# Nanobody recognition of a VapC family toxin

The target is a type II toxin-antitoxin system VapC family toxin from Cytophagales.

Target sequence: MAAGYLSDTNTLIDYLSEKYPTQALEWLDGIYETEAAISVINQIEALGFNFENPEEEQKCLQFVDASVIYPLDDEVVSRTIQLRKQVKIKLPDAIVAATALVHDLQLISRNTADFNKISGLVVINPYELPQS

Starting nanobody, numbered sequentially rather than by an antibody scheme: QVQLQESGGGLEQAGDSLRLSCAASGLTRRTFDMGWFRQAPGKEREFVAYIELRDGTTYYTNSVKGRFTISRDNAKNTVYLQMNSLKPEDTAVYYCARSRLGGSLTSVSTVPYWGQGTQVTVSS

Folding the sequences together gives this model.
Amino acid sequence: MAAGYLSDTNTLIDYLSEKYPTQALEWLDGIYETEAAISVINQIEALGFNFENPEEEQKCLQFVDASVIYPLDDEVVSRTIQLRKQVKIKLPDAIVAATALVHDLQLISRNTADFNKISGLVVINPYELPQS
Amino acid sequence: QVQLQESGGGLEQAGDSLRLSCAASGLTRRTFDMGWFRQAPGKEREFVAYIELRDGTTYYTNSVKGRFTISRDNAKNTVYLQMNSLKPEDTAVYYCARSRLGGSLTSVSTVPYWGQGTQVTVSS
Repeated sequence: MAAGYLSDTNTLIDYLSEKYPTQALEWLDGIYETEAAISVINQIEALGFNFENPEEEQKCLQFVDASVIYPLDDEVVSRTIQLRKQVKIKLPDAIVAATALVHDLQLISRNTADFNKISGLVVINPYELPQS
Repeated sequence: QVQLQESGGGLEQAGDSLRLSCAASGLTRRTFDMGWFRQAPGKEREFVAYIELRDGTTYYTNSVKGRFTISRDNAKNTVYLQMNSLKPEDTAVYYCARSRLGGSLTSVSTVPYWGQGTQVTVSS
């Protein structure tokens, strides 16, 4: 059984700018060779950015074009509403978390403090992987 | 896993031409850039050229501009390096490289996938 992953916007940006330690980049390389998956929220945030360098924008477009993009559908909407009644969480984060829960995905994010409040959500921060 | 196989290396005389090929295989269903680096004896591996597979934009190190041309065959997931007007200074092991998803190929330290290398020797 293969684990499924959902990447948030910061993960996409940090990966493309290669800010992660080598081991984390290699770990993400393996995941993204199989499948890169994001929420429509992450698509909007990433592509709505005003890039100074056209090469950076092209890299972002390539990533998004190759990704599975989960929509804000009725099931995700319902789960998001439920989450916002249960925990104090900003709406974009709630949608991303709900997307992961609805689709049984592990969330890749460096912002673990807000997501750790959510029962049943597995959050993985690539900055906290062991180094070799 | 991702495998890169270079071919086309050999011995040439200065002023001659040579074409290198690199085919990518494995789990390569995603759009990515490919390129060439080289390593001369006693020197560090250096960038030569790369091509963006999405739109075909090409990049070259200054010492090969106007002499080398990188191209691709999208159907075969293969890139080529046409090396014209060869100089003894071009003598090196040439390595094929493939980028991360959405990555670029201008730095050795961030390249995730390398070929085995092919020797190019240019005699004066």

All structures and binding changes described here are computational predictions, not experimental observations.

## G102K

Binder G102, in CDR3, grazes target L16, K59 and Q62. Replacing it with lysine is, in sum, a predicted setback relative to the starting design, which remains the baseline. The variant has no reliable pose. Glycine may allow a close approach or a backbone turn that a long side chain disrupts.

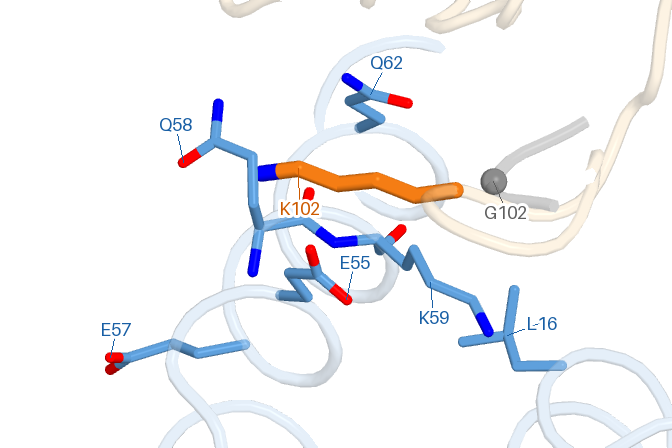
G102K overlaid on the earlier pose near target L16, K59 and Q62, with the old side chain gray, the new one orange and target residues blue. Dashes in these pictures mark polar contacts in a single prediction; the text follows the consensus of the predictions, so the two can differ.

## D33N

Binder D33, in CDR1, makes marginal contact with target Q62. Set against the baseline, the D33N variant is predicted to be an equivalent binder. Asparagine forms a hydrogen bond to Q62, but such a bond may do little more than replace one to water. Aspartate stays.

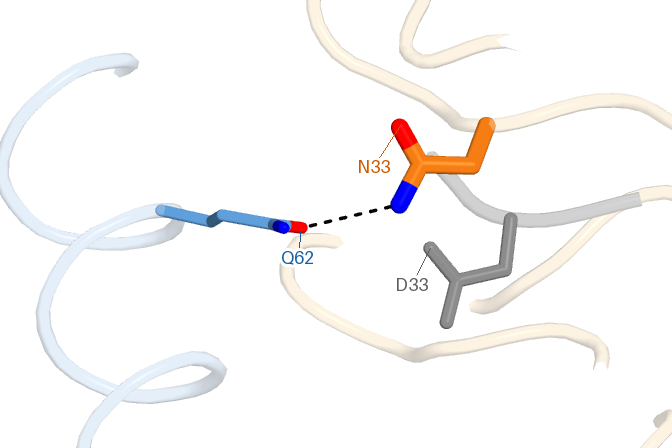
D33N beside target Q62.

## T31N

Binder T31, also in CDR1, has no persistent contact with the target. The T31N mutant looks like an improvement in the model and becomes the baseline. Asparagine makes no lasting contact either, but binder R29 gains a hydrogen bond to the backbone of target A66. The benefit may be indirect, through the shape of the loop.

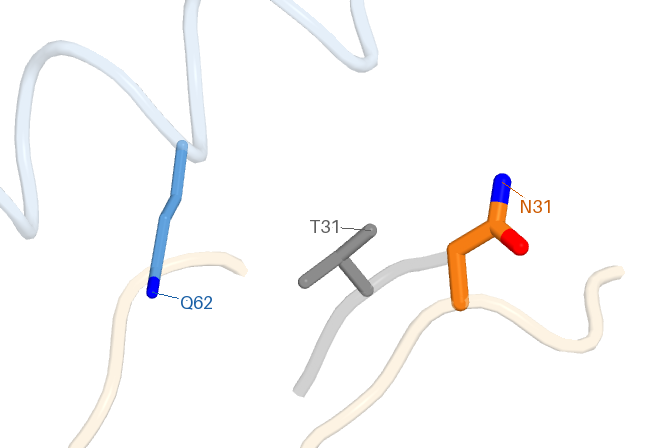
T31N with target Q62.

## G102S

This design gives serine to binder G102, which lies lightly against target L16, K59 and Q62. The replacement severely hinders predicted binding and is discarded. No dependable pose emerges. Since small, neutral serine fares badly as well as lysine, the position probably needs glycine's lack of a side chain or its backbone freedom.

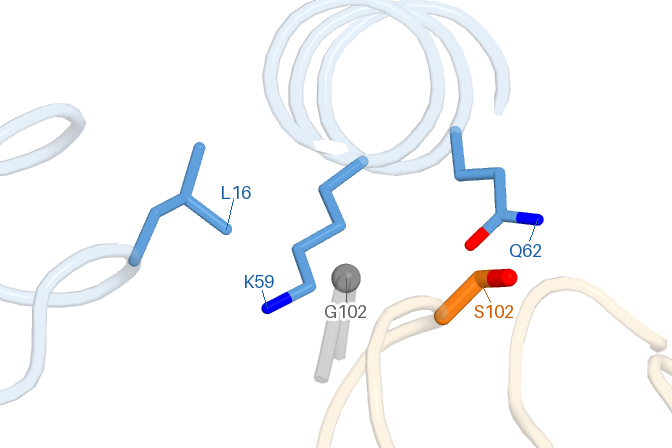
G102S overlaid on the earlier pose near target L16, K59 and Q62.

## S104N

Binder S104, in CDR3, just brushes target K59. S104N keeps predicted affinity at about the baseline level. Asparagine brushes the same lysine, suggesting a peripheral site with room for either polar group. Serine is retained.

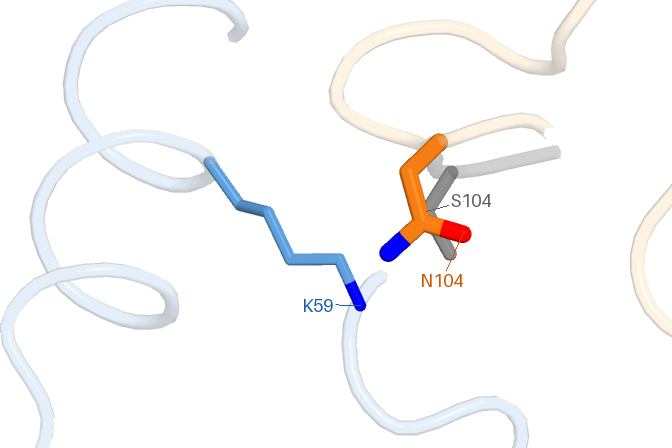
S104N beside target K59.

## T110S

Binder T110, in CDR3, rests against E18 in a target loop. Its replacement with serine registers as a predicted improvement, and this design becomes the baseline. S110 makes a hydrogen bond to E18. Losing threonine's methyl group may free the hydroxyl to turn toward the glutamate.

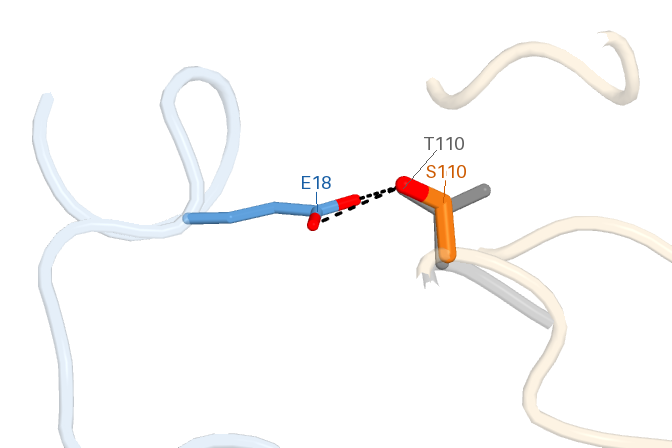
T110S beside target E18.

## R100H

Binder R100, in CDR3, lies against target Y15, L25 and D29 and forms salt bridges with E18 and D29. Compared with the baseline, the R100H variant is predicted to be a far weaker binder, so arginine stays. The model cannot place the variant with confidence. Histidine is shorter and mostly uncharged, and probably cannot bridge the two acids.

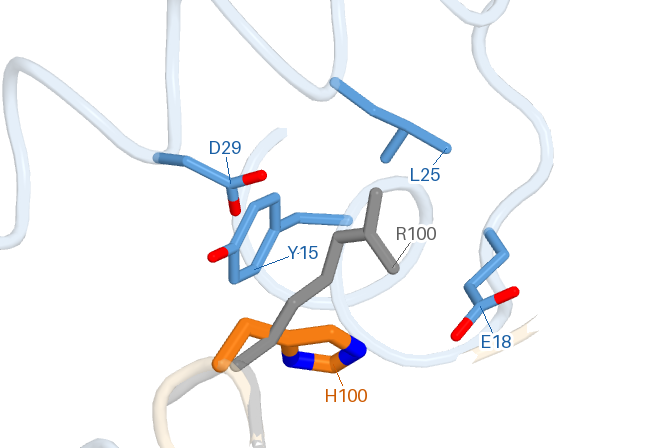
R100H overlaid on the earlier pose near target Y15, E18, L25 and D29.

## R98S

Binder R98, in CDR3, forms a salt bridge with E33 on a target helix. The R98S mutant looks like a large step backward in the prediction and is dropped. Its pose is uncertain. Serine has neither the charge nor the reach of arginine, which suggests that this ion pair helps anchor the binder.

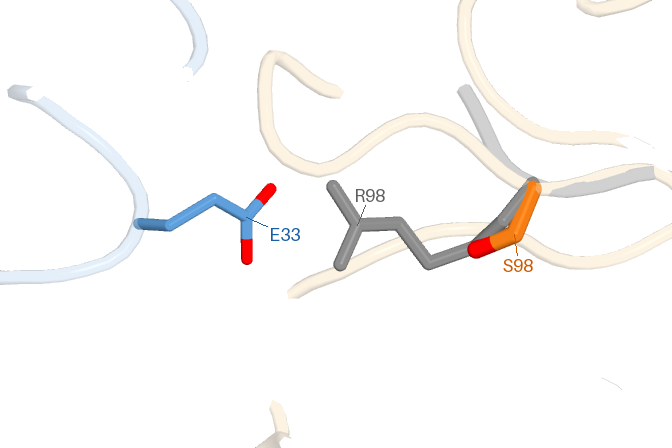
R98S overlaid on the earlier pose near target E33.

## R100K

Here lysine replaces binder R100, the partner of target Y15, E18, L25 and D29. For this nanobody, the change greatly hinders predicted binding, and it is not kept. There is no trustworthy pose, even though the positive charge is conserved. Arginine's broad, flat guanidinium group can donate hydrogen bonds to two carboxylates at once, an arrangement that lysine's single amine probably cannot reproduce.

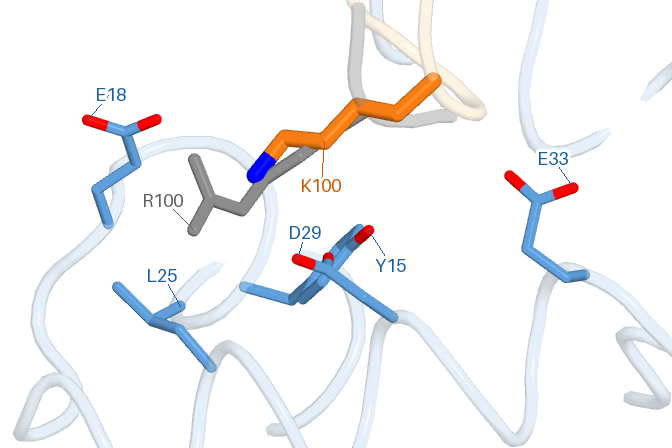
R100K with target Y15, E18, L25, D29 and E33.

## S110F

Binder S110 is hydrogen-bonded to target E18. Relative to the baseline, S110F lowers predicted affinity, and serine stays. Phenylalanine leans on E18 without the hydrogen bond, and binder R100 loses its contact with target L25. Taken with the threonine result, this suggests that the glutamate prefers a small, well-aimed donor to nonpolar bulk.

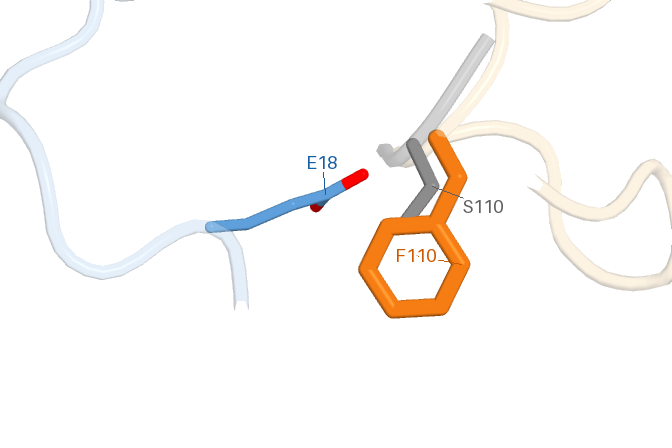
S110F beside target E18.

## L101G

Binder L101, in CDR3, nestles against Y32, F63 and A66 on the target's helices. Replacing it with glycine amounts to a large predicted setback, so leucine is kept. The variant has no well-defined pose. Removing the side chain probably leaves a hydrophobic patch unfilled and may also loosen the loop.

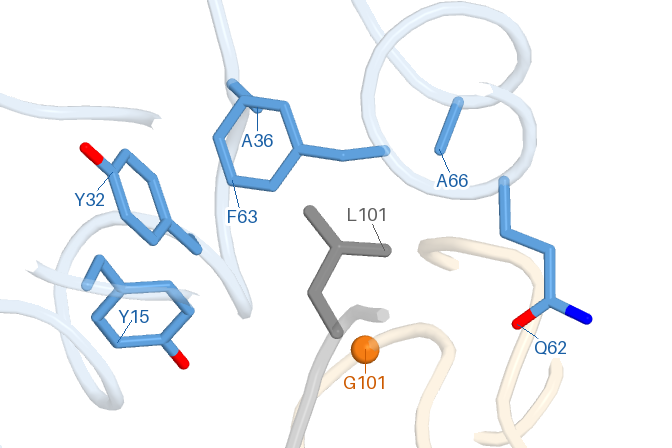
L101G overlaid on the earlier pose near target Y15, Y32, F63 and A66.

## R100Y

This design puts tyrosine in place of binder R100, which pairs with target E18 and D29 and touches Y15 and L25. Set against the baseline, it is expected to bind far more weakly and is discarded. No reliable pose is found. Tyrosine offers a flat surface and a hydroxyl, but these apparently cannot substitute for a charged guanidinium between two acids.

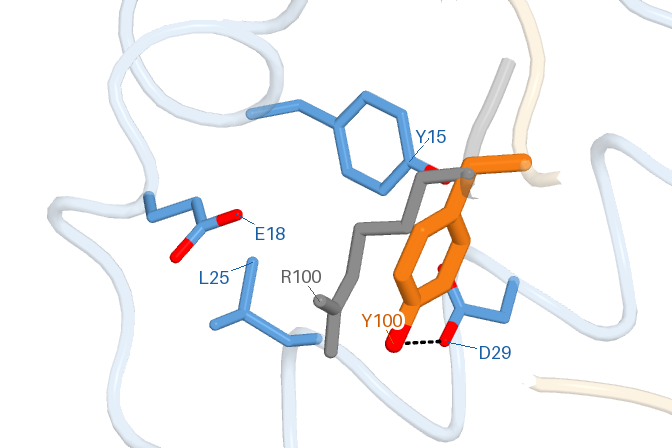
R100Y with target Y15, E18, L25 and D29.

## E52L

Binder E52, in CDR2, only skims target Q62. The E52L mutant looks like a wash in the model, and glutamate stays. Leucine skims Q58 and Q62, while binder R100 loses contact with target L25. Neither the charge at position 52 nor that L25 contact seems essential.

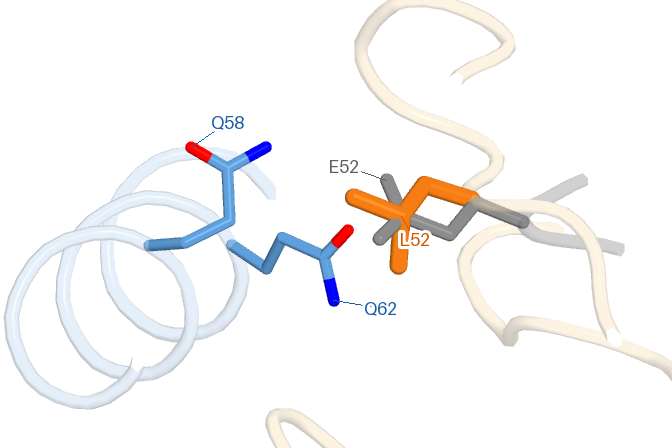
E52L beside target Q58 and Q62.

## R54K

Binder R54, in CDR2, rests on target Q62 and forms a salt bridge with D65. For this binder, R54K is predicted to be roughly neutral and is not adopted. Lysine holds no steady contact with the target, so the original bridge appears to contribute little, perhaps because water competes for it.

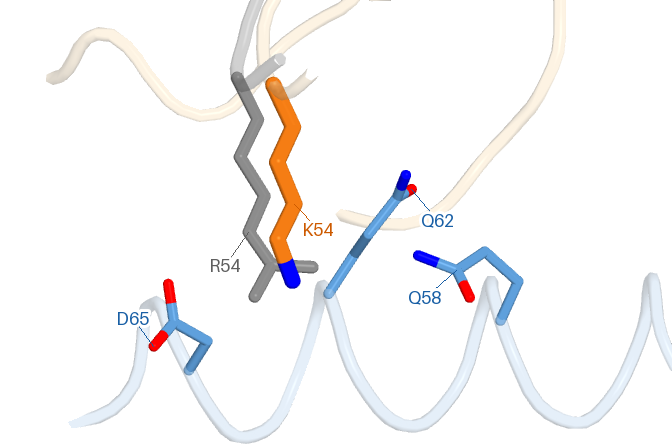
R54K with target Q58, Q62 and D65.

## L53W

Binder L53, in CDR2, makes no sustained contact with the target. L53W raises predicted affinity far above the baseline, and this design takes its place. Tryptophan lies across Q62, D65 and A66 on one target helix, and neighboring binder E52 now packs against Q62. The broad indole ring probably covers surface that leucine could not reach.

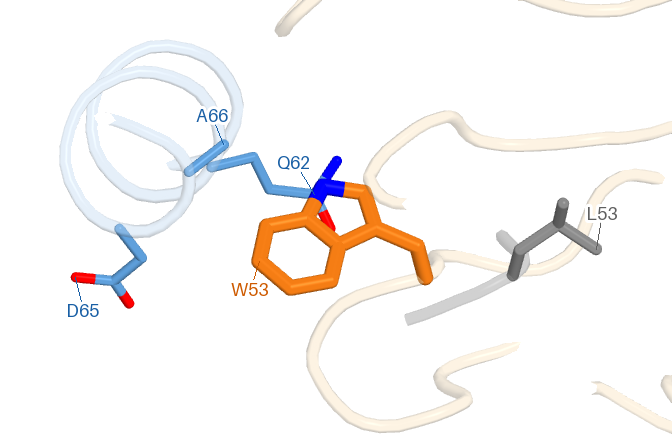
L53W with target Q62, D65 and A66.

## L27V

Binder L27, in CDR1, has a glancing contact with target E33. Its replacement with valine comes out as a neutral change in the prediction. Valine touches E33 just as lightly, so the interface seems to ask little of this side chain. Leucine remains.

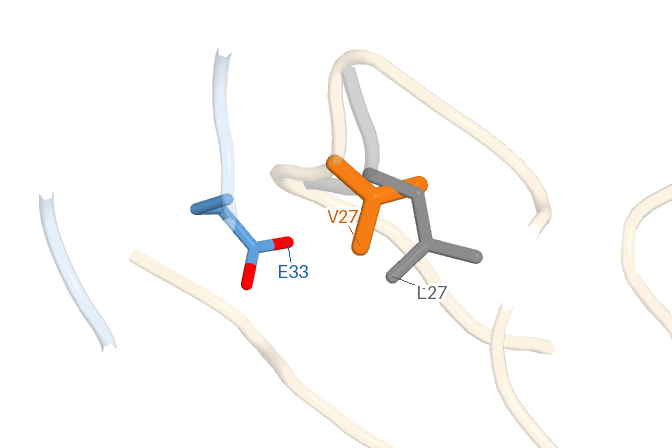
L27V with target E33.

## R100L

In the current baseline, binder R100 lies against target Y15 and D29 and bridges E18 and D29. The R100L variant is predicted to be a far weaker binder and is not carried forward. Its placement is unresolved. Leucine can supply nonpolar contact but cannot pair with either acid. Like histidine, lysine and tyrosine, it lacks the guanidinium that this site appears to need.

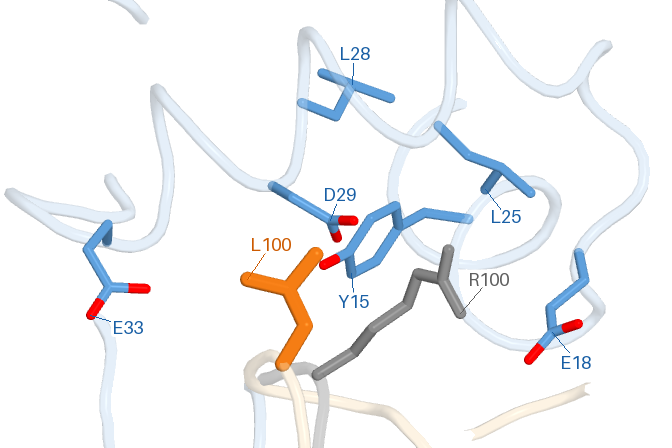
R100L overlaid on the earlier pose near target Y15, E18, L25 and D29.

## The resulting nanobody

The best design overall combines T31N, L53W and T110S. It is predicted to bind far better than the starting nanobody, and its interface is modelled with confidence.

Final sequence: QVQLQESGGGLEQAGDSLRLSCAASGLTRRNFDMGWFRQAPGKEREFVAYIEWRDGTTYYTNSVKGRFTISRDNAKNTVYLQMNSLKPEDTAVYYCARSRLGGSLTSVSSVPYWGQGTQVTVSS

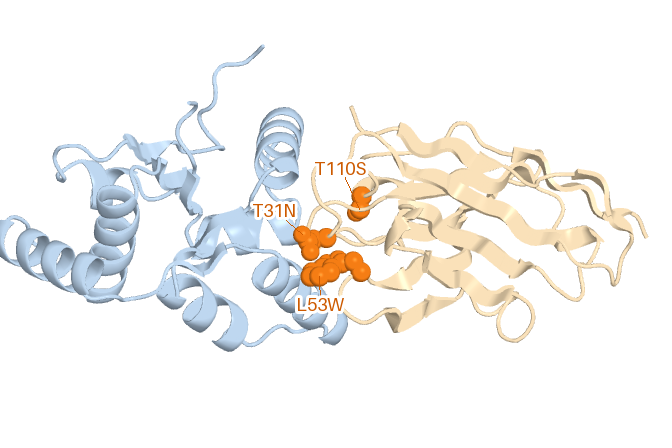
The whole final complex, with the target pale blue, the binder pale orange and the side chains that differ from the start as orange spheres.

## What the target wants from a binder

The predictions favor a CDR3 that meets acidic and hydrophobic surfaces together. Binder R100 bridges target E18 and D29, R98 pairs with E33, and L101 covers Y32, F63 and A66. Glycine is preferred at binder position 102, and a small hydroxyl-bearing side chain at 110 suits target E18.

In CDR2, the model favors a broad aromatic side chain at position 53, where tryptophan covers target Q62, D65 and A66. In CDR1 it favors asparagine at 31. In the final complex, binder N31 rests on target A66, while T28 hydrogen-bonds to the target backbone at E33 and R29 does so at Y32 and A66.

The replacements tried at binder positions 27, 33, 52, 54 and 104 make little predicted difference, even when a hydrogen bond is gained or a salt bridge lost. The predictions argue against replacing R100, even with lysine, stripping down R98 or L101, adding a side chain at 102, or placing nonpolar bulk at 110.